The target is a DUF1797 family protein from Limosilactobacillus.

Target sequence: MIREKGMSLAEQSELVKIVKRLEAMQDDRSRNRQSRTFTMFGVAVCDVTYLHDEGIFILVQLDNSERYRFDKLDLAAIEIYRCLYDFQESF

Starting minibinder sequence: SKEIERELAKLTIPELARLARAYHDRFAVQFQTLRRIGREKGVRSPAFRNLVPIIEAGLVMYTHTRRVLRRAQRAAAAQ

All structures and effects on binding described here are a prediction model's presumably reasonable guesses, and none has been measured.

The first trial puts tryptophan in place of Glu56 and phenylalanine in place of Thr63, both on the binder's third helix. The variant is far inferior by the score to the parent sequence, meaning the best design so far, here the starting one. In the parent, Glu56 hydrogen-bonds to target Ser13 and the Leu15 backbone, while binder Thr63 rests against target Arg82 and Tyr85. The variant cannot be placed reliably on the target, perhaps because these sites lack room for large rings.

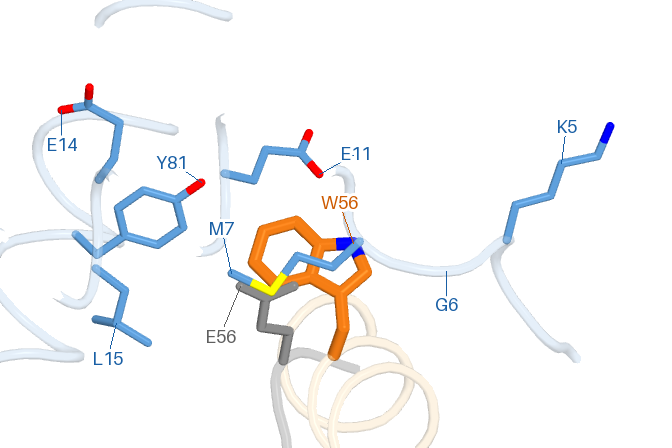
Tryptophan in place of Glu56 near target Leu15 and Tyr81, with the old side chain gray, the new one orange and target residues blue. Only one of the repeated predictions is pictured each time, with dashes for its possible hydrogen bonds; the text goes by what most predictions agree on, which may be fewer bonds.

Threonine in place of Val52, with methionine in place of His64, is also far inferior by the score. Binder Val52 lies against target Val16, and binder His64 both packs against and hydrogen-bonds to target Tyr85. The replacements only graze those partners, so the third helix probably loosens at two separate points.

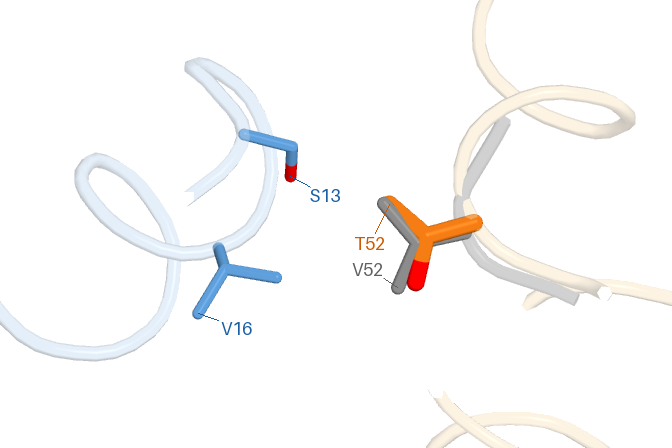
Threonine in place of Val52, beside target Ser13 and Val16.

With glycine in place of Ala28 and serine in place of Leu59, the design is inferior by a wide margin. Ala28, on the binder's second helix, hardly reaches the target, but Leu59 sits among target Leu15, Ile78 and Tyr81. No dependable complex emerges. Serine would cover that hydrophobic patch poorly, and glycine may weaken its helix.

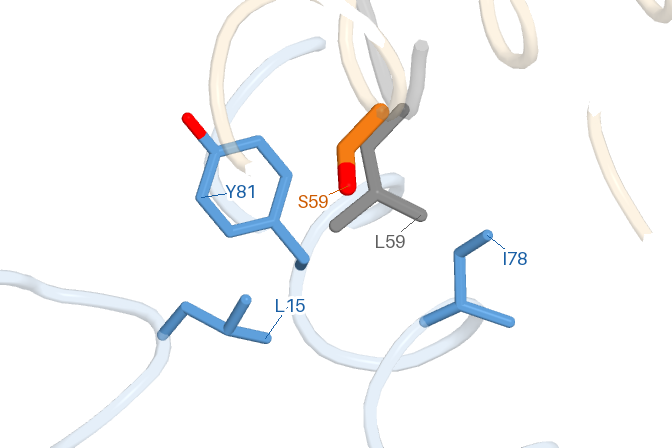
Serine in place of Leu59, with target Leu15, Ile78 and Tyr81.

The next trial combines isoleucine in place of Phe27, leucine in place of Glu56, phenylalanine in place of Leu59 and glutamate in place of Tyr62. By the score it is greatly inferior. Binder Phe27, Leu59 and Tyr62 all meet target Ile78, so its surroundings change in both shape and charge just as position 56 gives up its polar group. The docking is too uncertain to show which matters.

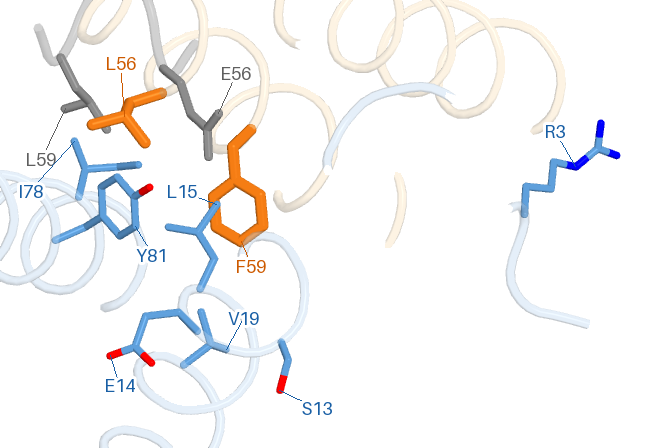
Leucine in place of Glu56 and phenylalanine in place of Leu59, near target Leu15, Ile78 and Tyr81.

Alanine in place of Gln32 and serine in place of Arg35, both on the second helix, give a design that is superior by the score and becomes the parent sequence. The contacts do not readily explain this. Binder Gln32 only brushes target Asp74, but removing Arg35 costs a salt bridge to target Glu23, and the serine scarcely reaches target Met1. Elsewhere, binder Val43 gains contact with target Ile2, while binder Phe31 leaves target Val19.

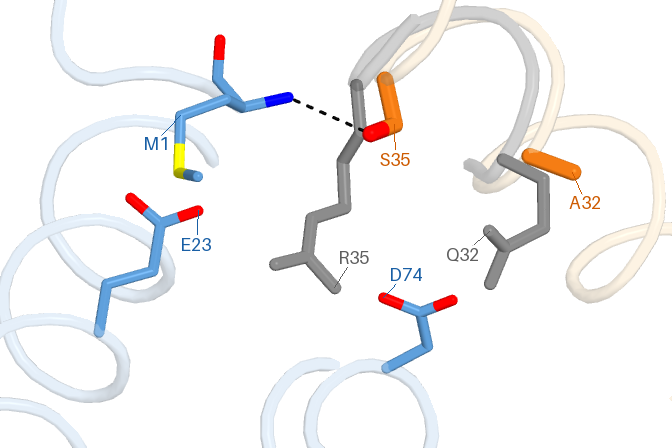
Serine in place of Arg35 and alanine in place of Gln32, with target Met1, Glu23 and Asp74.

Histidine in place of Phe27, isoleucine in place of Arg39, asparagine in place of Ile55 and methionine in place of Arg66 are together far inferior by the score. In the parent, Phe27 and Ile55 cover target Ile78 and Leu15, binder Arg66 pairs with target Glu79, and binder Arg39 has no steady partner. The variant's position is unresolved, plausibly because polar side chains now face hydrophobic ones.

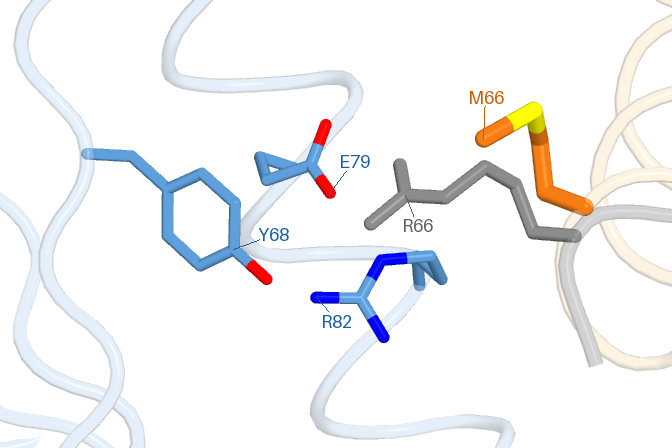
Methionine in place of Arg66, laid onto the parent's pose, with target Tyr68, Glu79 and Arg82.

Next come isoleucine in place of Phe31 and glutamine in place of Arg49, a pair that is much inferior by the score. The phenylalanine ring spans target Leu15, Asp74 and Ile78, whereas isoleucine here keeps only Asp74. The glutamine merely skims target Ser8 and Ala10. Reduced hydrophobic coverage is a likely cost in this sequence.

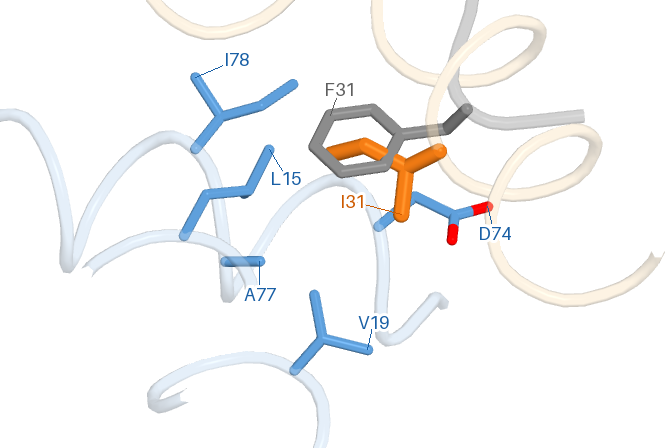
Isoleucine in place of Phe31, among target Leu15, Asp74 and Ile78.

Lysine in place of Gly38, with tyrosine in place of Arg66, is superior by the score, and both enter the parent sequence. The lysine forms a salt bridge to target Glu23, which glycine cannot offer. The tyrosine trades a salt bridge with target Glu79 for a hydrogen bond to target Tyr68, and lies against target Arg82 without arginine's like charge. Binder His24 and Tyr62 now hydrogen-bond to target Glu79. Either replacement could account for the gain.

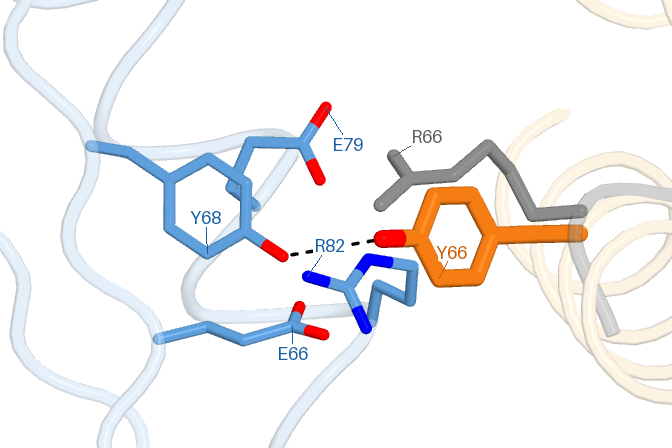
Tyrosine in place of Arg66, with target Tyr68, Glu79 and Arg82.

The third helix then takes aspartate in place of Asn50, aspartate in place of His64, arginine in place of Tyr66 and lysine in place of Arg67. The result is far inferior by the score. Binder Asp64 loses the hydrogen bond to target Tyr85, and the lysine, though still positive, loses the salt bridge to target Asp86. Binder Arg66 regains target Glu79 but brings its charge back beside target Arg82. Position 50 has no steady contact either way, so the cost probably lies further along the helix.

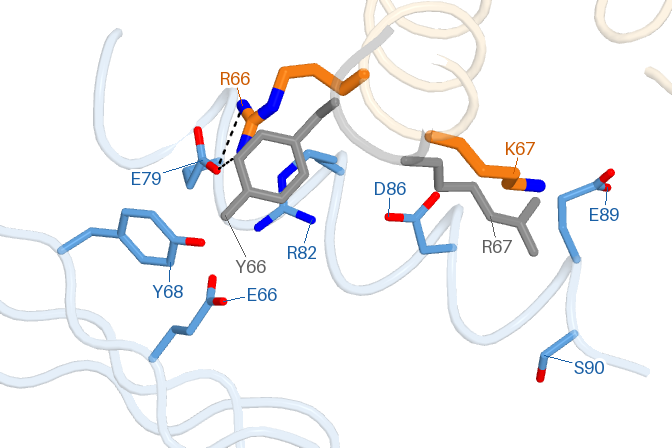
Arginine in place of Tyr66 and lysine in place of Arg67, near target Glu79, Arg82 and Asp86.

A variant with methionine in place of Phe27, tryptophan in place of Phe31, aspartate in place of Phe48 and methionine in place of Val52 is greatly inferior by the score. Binder Phe48 and Val52 normally share target Val16, a poor partner for a carboxylate, and tryptophan may crowd the patch around target Ile78. Without a trustworthy arrangement of the two chains, both ideas remain conjecture.

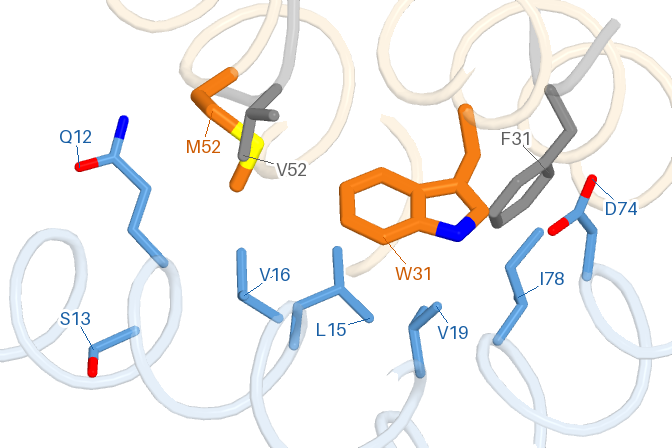
Tryptophan in place of Phe31 and methionine in place of Val52, with target Leu15, Val16 and Ile78.

Threonine in place of Val52, valine in place of Glu56, tryptophan in place of Tyr66 and lysine in place of Arg70 leave the design far inferior by the score. The threonine again makes little contact with target Val16. Valine and tryptophan still pack against the target, but the hydrogen bonds from these positions to its Ser13, nearby backbone and Tyr68 disappear. So does the salt bridge from binder Arg70 to target Glu66, and these losses probably add up.

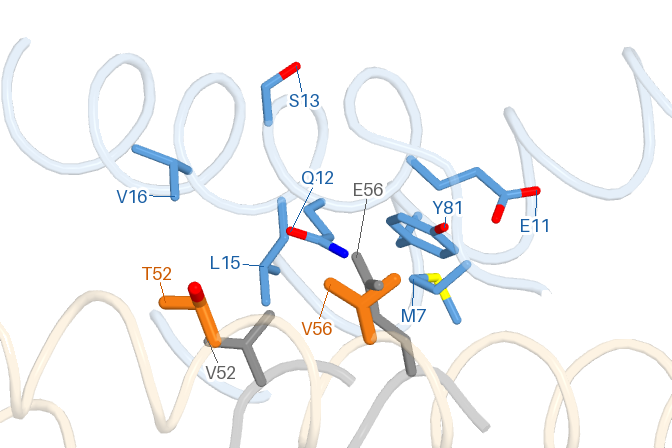
Valine in place of Glu56 and threonine in place of Val52, near target Ser13, Leu15 and Val16.

Another trial brings arginine in place of Phe27, valine in place of Ile55, tyrosine in place of His64 and glycine in place of Arg67. It is inferior by the score, and by a long way. The model settles on no clear complex. Judging from the parent, arginine would put a charge against target Ile78, and glycine would forfeit the salt bridge to target Asp86.

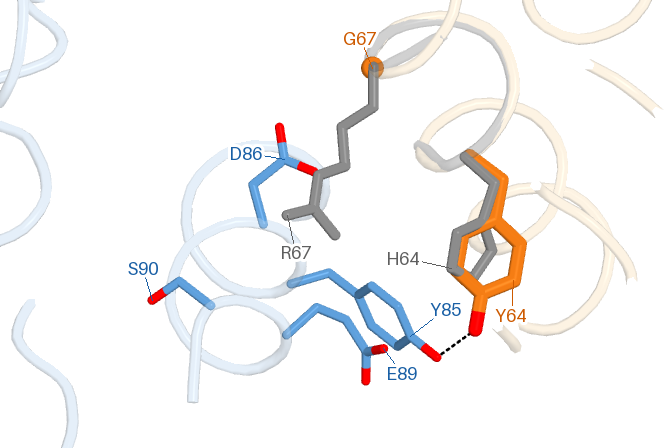
Tyrosine in place of His64 and glycine in place of Arg67, with target Tyr85 and Asp86.

Isoleucine in place of Phe31, now with arginine in place of His64, is far inferior by the score. The isoleucine reaches target Asp74 and Ile78 but misses Leu15, while the arginine leaves target Tyr85 for a salt bridge with target Glu89. The new charge pair apparently fails to make up for the lost packing and hydrogen bond.

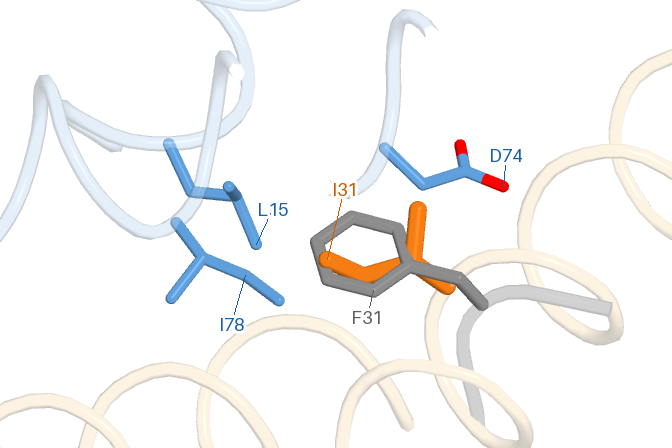
Isoleucine in place of Phe31, beside target Leu15, Asp74 and Ile78.

Alanine in place of Phe27, isoleucine in place of Phe31, arginine in place of Ser35 and arginine in place of Tyr66 are together superior by the score, and all four pass into the parent sequence. The alanine still touches target Ile78, and this time the isoleucine reaches target Leu15, Asp74 and Ile78. Binder Arg35 lies along target Val19 and Leu73 and forms salt bridges with target Glu23 and Asp74, using both its aliphatic stem and its charged tip. Binder Arg66 keeps the hydrogen bond to target Tyr68, despite the like charge of target Arg82. A smaller neighbour at 27 may let the isoleucine seat better, but no trial isolates that effect.

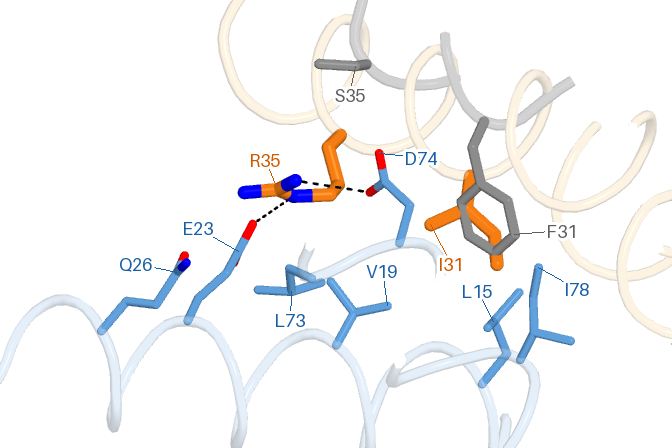
Isoleucine in place of Phe31 and arginine in place of Ser35, with target Leu15, Val19, Glu23, Leu73, Asp74 and Ile78.

Valine in place of Ala27 with lysine in place of Glu56 is about level by the score, so the parent sequence stays. The valine keeps contact with target Ile78, while the lysine loses the glutamate's hydrogen bonds and only brushes target Tyr81. Those bonds therefore seem dispensable here, although a new salt bridge from binder Arg67 to target Glu89 may compensate.

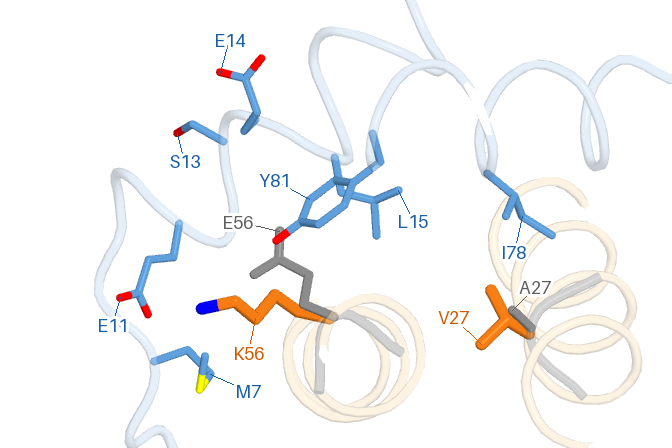
Lysine in place of Glu56 and valine in place of Ala27, near target Ser13, Ile78 and Tyr81.

With leucine in place of Glu56 and lysine in place of Tyr62, the design is far inferior by the score. Binder Tyr62 lies against target Ile78, Glu79 and Arg82 and hydrogen-bonds to that glutamate, a combination lysine would struggle to reproduce. Leucine may also suit the polar edge near target Ser13 less well than a charged residue. The variant docks too uncertainly to separate the two.

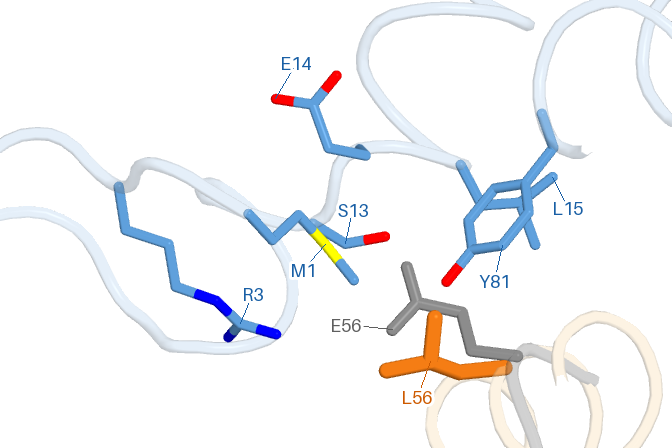
Leucine in place of Glu56, laid onto the parent's pose, with target Ser13, Leu15 and Tyr81.

Isoleucine in place of Ala32 and methionine in place of Arg49 are roughly equivalent to the parent by the score, and neither is kept. Methionine rests on target Ala10 just as arginine does. The isoleucine packs against target Asp74, but binder Arg35 loses its salt bridge to that residue, so the effects may cancel.

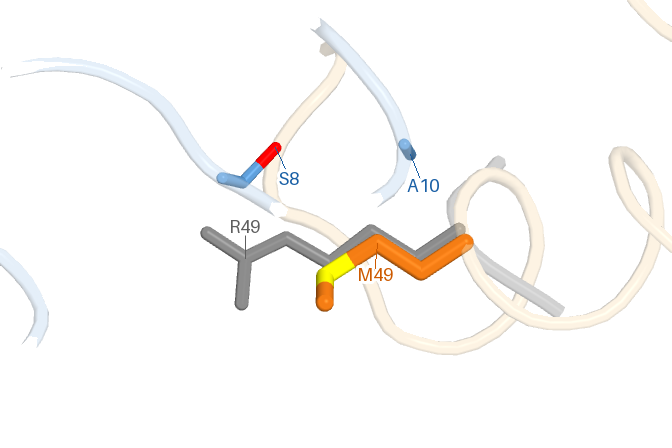
Methionine in place of Arg49, beside target Ser8 and Ala10.

The best design overall is that of the fourteenth trial, far superior to the start by the score and with a confidently predicted interface. It differs from the start by alanine in place of Phe27, isoleucine in place of Phe31, alanine in place of Gln32 and lysine in place of Gly38.

Final sequence: SKEIERELAKLTIPELARLARAYHDRAAVQIATLRRIKREKGVRSPAFRNLVPIIEAGLVMYTHTRRVLRRAQRAAAAQ

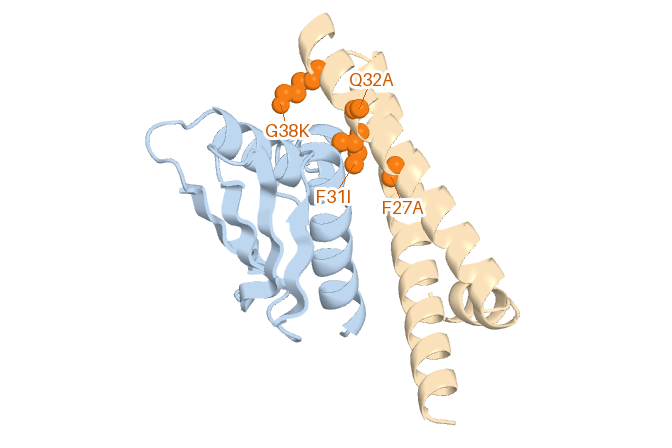
The whole final complex, with the target pale blue, the binder pale orange and the side chains that differ from the start as orange spheres.

The predictions favor a binder that covers the target's Leu15, Val16, Ile78 and Tyr81 with hydrophobic side chains, here Ala27 and Ile31 from the second helix and Phe48, Val52, Ile55, Leu59 and Tyr62 from the third. Position 27 can be small, and isoleucine at 31 is favored only in the combination that includes Ala27 and Arg35.

Around this core they favor complementary polar groups: binder Arg35 and Lys38 at target Glu23, binder Arg67 at target Asp86, binder Arg70 at target Glu66, and binder His64 against target Tyr85. Position 66 can reach target Tyr68 with either arginine or tyrosine, and position 56 carries glutamate but appears to tolerate lysine.

The predictions disfavor polar or charged replacements in the core, hydrophobic residues at 56, and giving up the binder's His64, Arg67 or Arg70. Because every trial changes several residues, these preferences are firmer for combinations than for any single position.